Interviewer: The target is a GIY-YIG catalytic domain-containing protein from Oxalobacteraceae: MKQANSRKAELKAAYKLSPPPAGVVVIRHIGSGRALIEASRNPEGLLNRHRFQLGFGQHRYAALQADWRRDGAAAFDCAVVETLEPSSDPAVDAEAELAALLARHLQGCARGAANSYL

The starting nanobody, numbered sequentially along its chain, is: QVQLVESGGGSVQAGGSLRLSCAASGQTLSDLIVGWFRQAPGKEREGVAALLSSRGLTYYADSVKGRFTVSLDNAKNTVYLQMNSLKPEDTALYYCAAKGREMAGESGLVAWQYWGQGTQVTVSA

Structure prediction before any mutation:
Amino acid sequence: MKQANSRKAELKAAYKLSPPPAGVVVIRHIGSGRALIEASRNPEGLLNRHRFQLGFGQHRYAALQADWRRDGAAAFDCAVVETLEPSSDPAVDAEAELAALLARHLQGCARGAANSYL
Amino acid sequence: QVQLVESGGGSVQAGGSLRLSCAASGQTLSDLIVGWFRQAPGKEREGVAALLSSRGLTYYADSVKGRFTVSLDNAKNTVYLQMNSLKPEDTALYYCAAKGREMAGESGLVAWQYWGQGTQVTVSA
């Protein structure tokens, strides 16, 4: 019976050594389509930080904070929209792939554009 | 369900310190957003500090920033509010509250799912 617990402990240890997948997050104002799009090596953590800051009035992007305060959290779609799974190919440059992924998502929502919170 | 019990309130002279405790049962506080609120007689309940320990996130109201510190003892499933340099304006009934991480972006008191009964803090001039 200890055999099953030992295997579970081994699987947990292996899982702890695997970092969470990098990815792209979006915070989108549903009514306007205006969005904040960012890449992160910890995308769920980034969303947690954004939502926490927005809930307490501390977000650095004033336009996003203003829309959030006016319309409430339910007016926004907050999601990890795409992740990069860890690759077994040693030739893959994960940082470059993440940058390329972000660039694809920023098409049509560039920094400074009216539909961007950046 | 989560039950929250505050303790550590009392009377203190201005400039003094107190540490409030919020002990929880039913769920691990490290995975919840835990907040401290206060309400003086005749005033609206206001948030003073909050913590999401698993993500290292904290919030402090401007009126207490630099004087109050929120922290978690995971082993005791207890959140503390260390209050230093206390002023008479800090006199209030202090409440511990908690909400799930899914409520992180929700503002207002209605978003807080669990509340303690409160502990009185009185600061004499």

Designer: All structures and binding outcomes here are computed predictions, not measurements.

Interviewer: The first variant changes the binder's A to L at position 50, L to Y at 52 and Y to H at 59 in CDR2, plus G to Y at 105 in CDR3. What happens?

Designer: Predicted binding is reduced, so the starting sequence remains the working design. Originally, those CDR2 residues cover target F52, F56 and Q58, while the backbone of binder G105 hydrogen-bonds to target W68. The variant cannot be placed reliably, so no single change can be blamed.

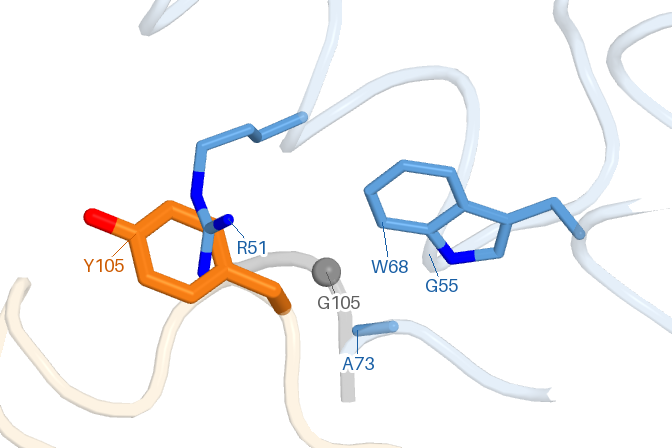
G to Y at 105, overlaid on the earlier pose, with the old side chain gray, the new one orange and target R51, G55, W68 and A73 blue. Each close-up shows one of several predicted models, with close polar atoms joined by dashes; the text follows the consensus of the predictions, so the two can differ.

Interviewer: What about L to M at position 52 alone?

Designer: The modelled interface improves greatly, and M52 is kept. Both side chains rest against target F52, but binder framework residue Y60 gains a backbone hydrogen bond to target Q58. Flexible, unbranched methionine may fit the ring better and let nearby backbone settle.

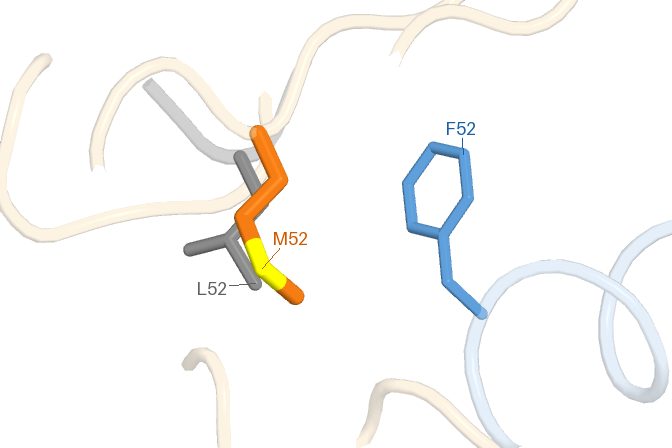
L to M at 52, beside target F52.

Interviewer: And A to D at position 50, with A to V at 104 and G to T at 105 in CDR3?

Designer: Predicted binding is sharply reduced, and the variant is dropped. The original residues meet target F56, R51 and W68 respectively, but no dependable pose emerges after the changes. Burying aspartate's charge against a phenylalanine is one possible cost.

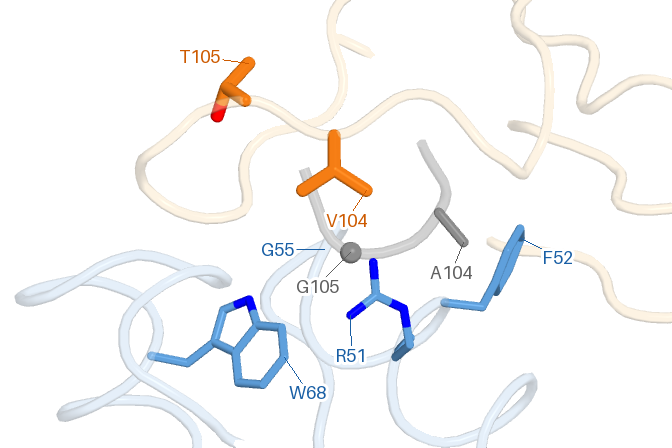
A to V at 104 and G to T at 105, overlaid on the earlier pose, with target R51, F52, G55 and W68.

Interviewer: How does M to Y at position 52 fare?

Designer: It is predicted to be strongly deleterious, so methionine stays. The binder no longer has a reliable placement. A rigid, bulky ring may not fit where methionine lies against target F52.

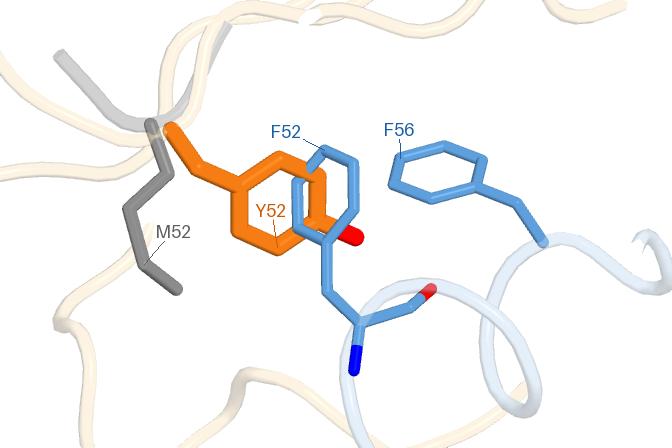
M to Y at 52, overlaid on the earlier pose, with target F52 and F56.

Interviewer: What does A to I at position 104 do?

Designer: It is expected to enhance affinity and joins the working design. Alanine reaches only target R51, whereas isoleucine also reaches N48 and F52, probably filling spare room with nonpolar surface. Binder L57 picks up target N48 too, although binder I33 leaves target F52.

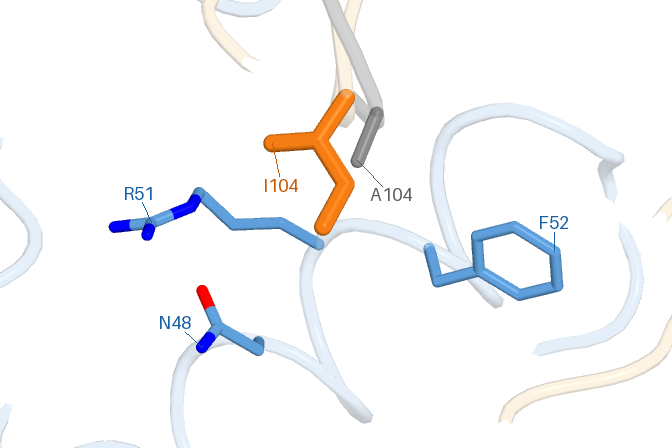
A to I at 104, with target N48, R51 and F52.

Interviewer: Take R to L at position 55 and T to I at 58 in CDR2, with S to P at 107 and V to S at 110 in CDR3.

Designer: Predicted binding is improved, and all four carry forward. Binder L55 sits against target N48, which arginine only grazed, and position 107 moves from target G55 to W68 and R69. Binder positions 58 and 110 remain peripheral.

The pose also shifts: binder A50 gains target F52, and binder Y59 gains target Q53 and a hydrogen bond to the Q58 backbone. Binder I104 loses target N48, and binder W112 loses target F56. Removing a positive charge near this arginine-rich helix may help, but no change is isolated.

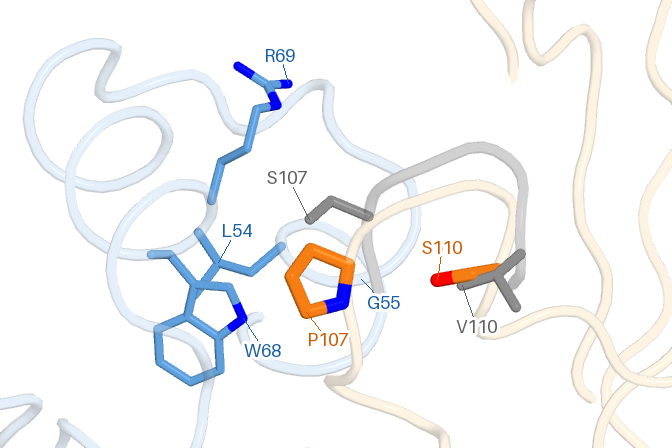
S to P at 107 and V to S at 110, with target L54, G55, W68 and R69.

Interviewer: What about S to F at position 53, in CDR2?

Designer: Predicted binding is essentially unchanged, so serine stays. Neither residue keeps contact with the target, which likely leaves the added ring nothing to contribute.

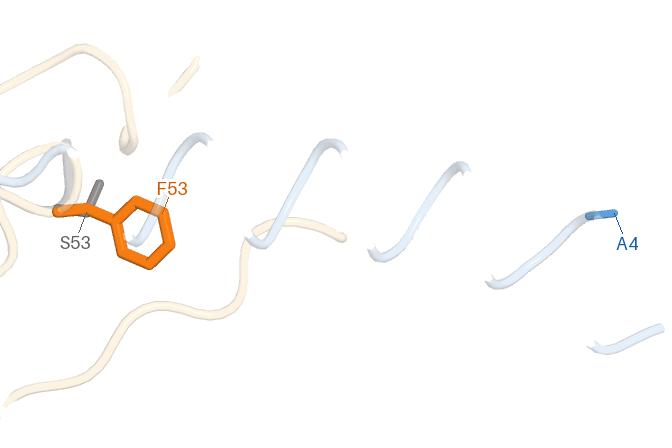
S to F at 53, with target A4.

Interviewer: And I to L at position 58, Y to E at 59 and P to L at 107?

Designer: The modelled interface improves, making this the working design. Binder E59 retains tyrosine's packing against target F52, Q53 and F56, but hydrogen-bonds to Q53 instead of the Q58 backbone. A carboxylate is a good acceptor for a glutamine amide. Target Q58 now bonds with the backbone of binder Y60 and D62.

Binder L107 trades target W68 for G55 while keeping R69, binder I104 regains target N48, and position 58 still only brushes target F52. The rearranged bonds suggest a role for glutamate, though the gain belongs to the set.

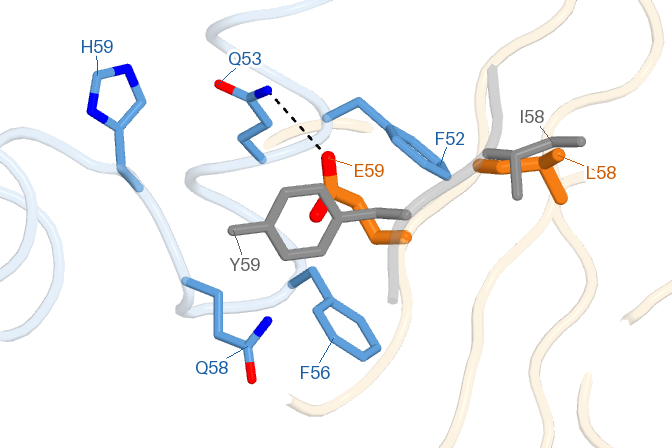
Y to E at 59 and I to L at 58, with target F52, Q53, F56, Q58 and H59.

Interviewer: What follows from T to P at position 28 in CDR1, E to Y at 59 and L to P at 107?

Designer: Together they are expected to reduce affinity greatly, and none is kept. Position 59 loses its hydrogen bond to target Q53, binder D62 loses its bond to target Q58, and proline 107 only skims the surface. Binder W112 returns to target F56, apparently without compensating. Position 28 stays out of contact.

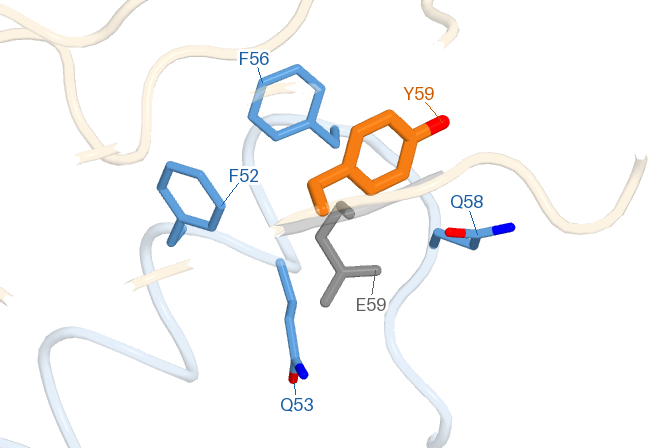
E to Y at 59, with target F52, Q53, F56 and Q58.

Interviewer: How about A to R at position 50, L to W at 51 and L to M at 107?

Designer: The modelled interface deteriorates badly, so the working design stands. Binder R50 adds hydrogen bonds to the target backbone at F52 and G55, and binder M107 adds target W68, while position 51 stays marginal. However, binder M52 loses target F52. Arginine may be crowding out that nonpolar contact while burying a charge.

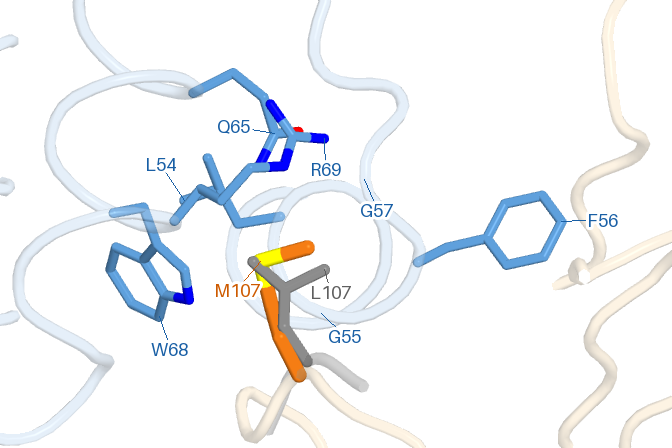
L to M at 107, with target L54, G55, F56, G57, Q65, W68 and R69.

Interviewer: And L to G at position 107 by itself?

Designer: That is predicted to be neutral, and leucine stays. Packing against target G55 and R69 dwindles to a light touch on G55, and binder L57 loses target N48. Those contacts seem to contribute little.

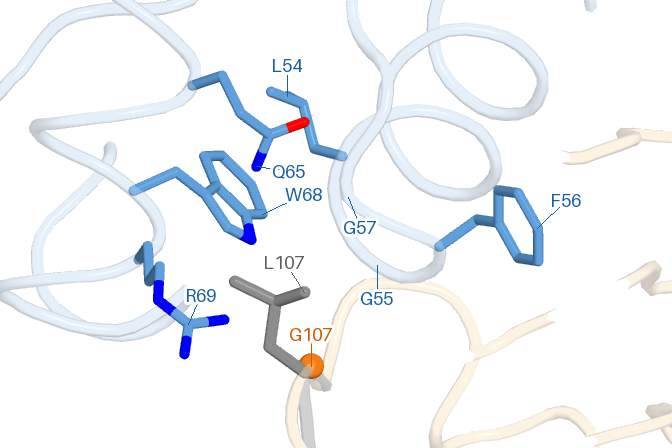
L to G at 107, with target residues including G55, W68 and R69.

Interviewer: What does E to R at position 59 do?

Designer: Predicted binding is reduced, so glutamate is retained. Arginine still lies against target F52, Q53 and F56, but bonds to the Q58 backbone in place of Q53. Binder Y60 and D62 lose their backbone bonds to target Q58. The longer, positive side chain probably disrupts the arrangement that glutamate supports.

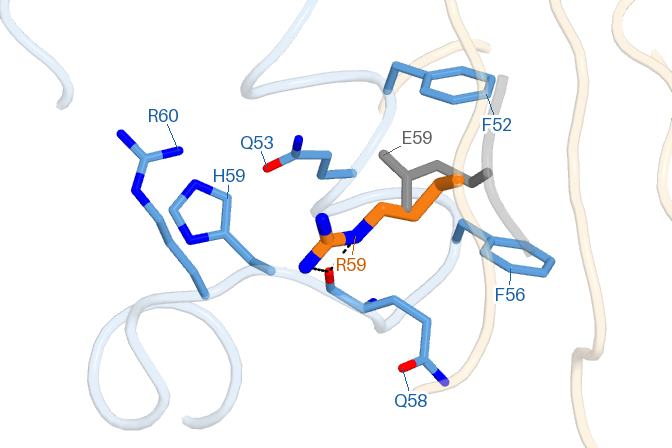
E to R at 59, with target F52, Q53, F56, Q58, H59 and R60.

Interviewer: Consider L to I at position 55, L to R at 57 and L to F at 58, all in CDR2.

Designer: The combination is predicted to be deleterious and is set aside. Binder L57 lies across target N48, R49 and F52; arginine there loses N48 and brings its charge near R49, suggesting repulsion. The binder's backbone bonds to target Q58 also disappear. Binder I55 adds target R49 and binder I33 regains target F52, while position 58 remains marginal.

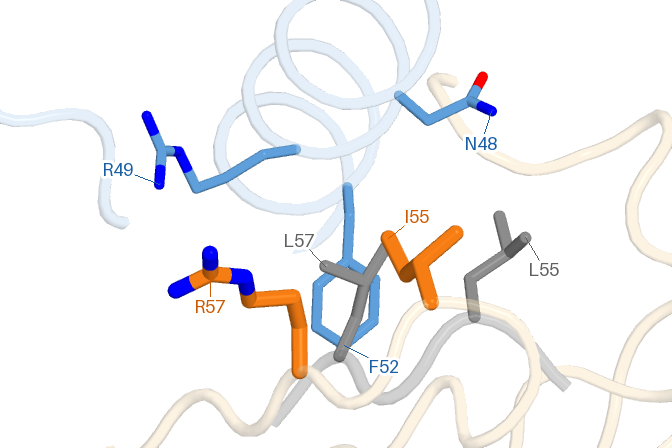
L to R at 57 and L to I at 55, with target N48, R49 and F52.

Interviewer: What about L to V at position 107?

Designer: The modelled interface is about as good as before, and leucine remains. Valine keeps target G55 but loses R69, again suggesting that reaching this arginine matters little.

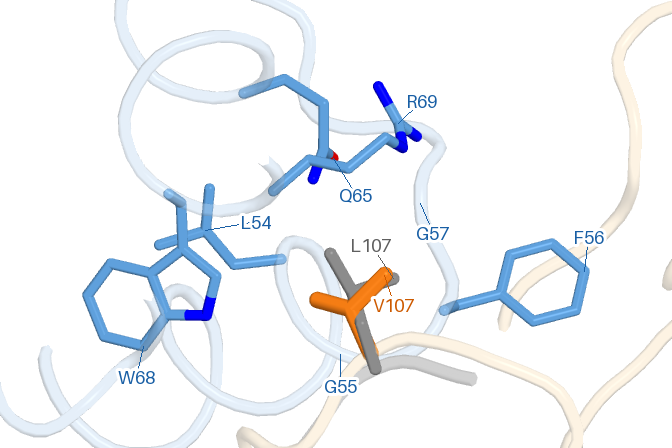
L to V at 107, with target residues including G55, W68 and R69.

Interviewer: And G to I at position 105?

Designer: It is expected to reduce affinity, so glycine stays. Isoleucine preserves the backbone bond to target W68 and adds packing against R51, W68 and A73. Yet binder Y60 and D62 lose target Q58, and binder I104 loses target N48. Bulk here may tilt the binder away from its other contacts.

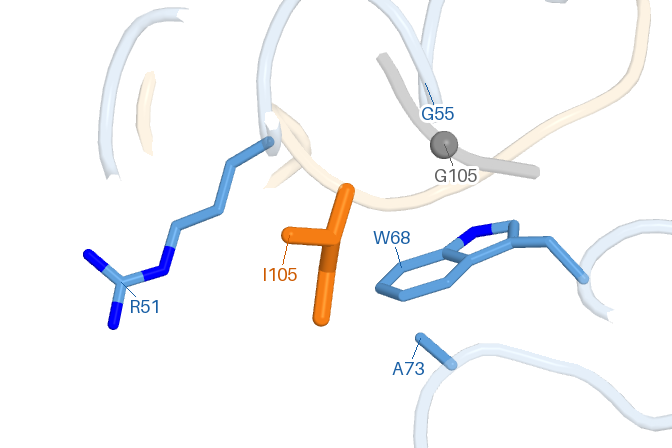
G to I at 105, with target R51, G55, W68 and A73.

Interviewer: How do E to Y at position 59, I to A at 104 and L to S at 107 fare?

Designer: Predicted binding is greatly reduced, and the variant is discarded. Position 59 loses target Q53, position 104 retreats to target R51 alone, and position 107 keeps only target G55. Binder A50 and D62 lose target F52 and Q58 respectively, although binder W112 regains target F56. Since 107 tolerates small residues, the other two changes are the likelier causes.

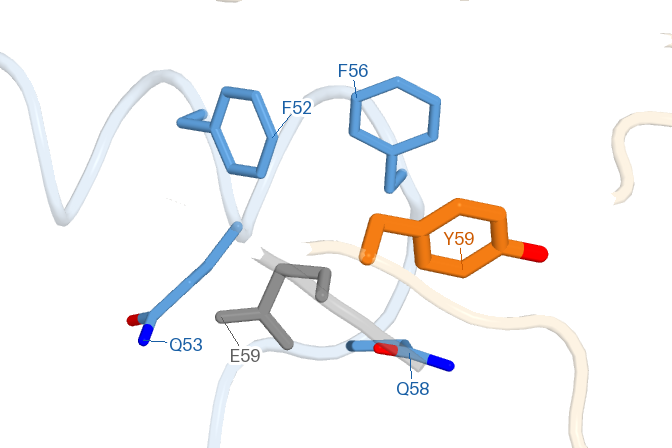
E to Y at 59, beside target F52, Q53, F56 and Q58.

Interviewer: What happens with L to Y at position 58?

Designer: The change is predicted to be neutral and is not adopted. Either residue merely grazes target F52, so this side chain probably has little role in the interface.

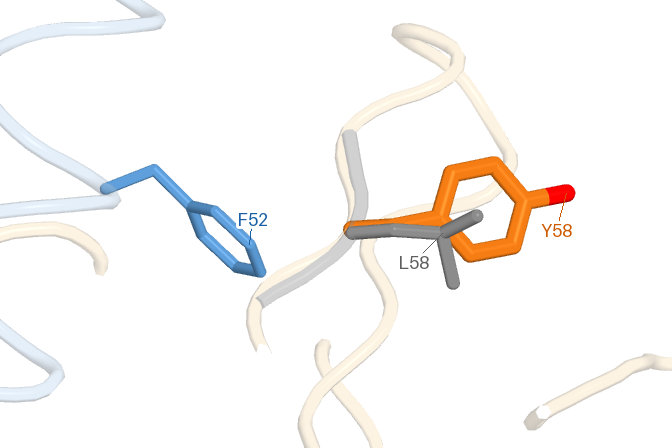
L to Y at 58, with target F52.

Interviewer: And A to I at position 50, G to Y at 105 and L to E at 107?

Designer: The modelled interface deteriorates sharply, so none carries forward. Binder I50 keeps target F52 and F56, binder Y105 adds packing against target R51, W68 and A73, and binder E107 forms a salt bridge with target R69. But the backbone bonds to target Q58 vanish, as does binder I104's contact with target N48. These losses match those with isoleucine at 105, hinting that bulk there is partly responsible.

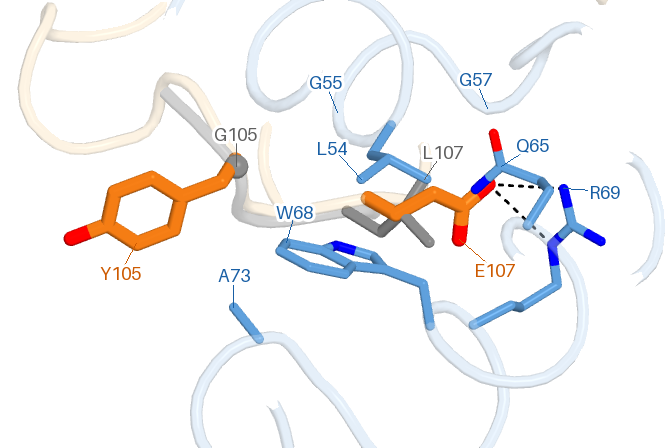
L to E at 107 and G to Y at 105, with target residues including G55, G57, W68, R69 and A73.

Interviewer: Which design is best overall?

Designer: It carries M52, L55, L58, E59, I104, L107 and S110, and its predicted binding is greatly improved over the start, with a confidently modelled interface. Its sequence is: QVQLVESGGGSVQAGGSLRLSCAASGQTLSDLIVGWFRQAPGKEREGVAALMSSLGLLEYADSVKGRFTVSLDNAKNTVYLQMNSLKPEDTALYYCAAKGREMIGELGLSAWQYWGQGTQVTVSA

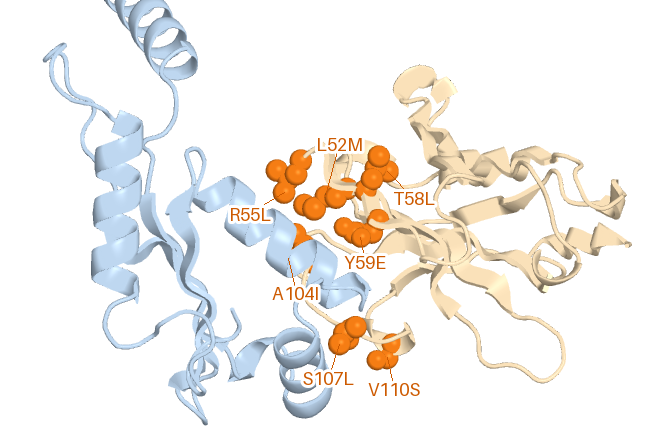
The final complex, with the target pale blue, the binder pale orange and side chains that differ from the start as orange spheres.

Interviewer: What does this target want from a binder?

Designer: The predictions favor closely fitted nonpolar side chains around target F52 and F56 and along the helix toward N48. Flexible methionine at binder position 52 and isoleucine at 104 have the clearest support, with leucines at 55 and 57 extending the patch. Beside it, they favor glutamate at 59 bonding to target Q53, with the backbone of binder Y60 and D62 reaching target Q58.

They also favor glycine at 105, whose backbone bonds to target W68, and probably alanine at 50, though its replacements appear only in combinations. Binder positions 53, 58 and 107 tolerate the single changes tried.

The predictions disfavor tyrosine at 52, arginine or probably tyrosine at 59, bulk at 105, and possibly a positive charge at 57 near target R49. Extra local contacts tend not to improve predicted binding when they come at the expense of the packing on target F52 or the backbone bonds to target Q58.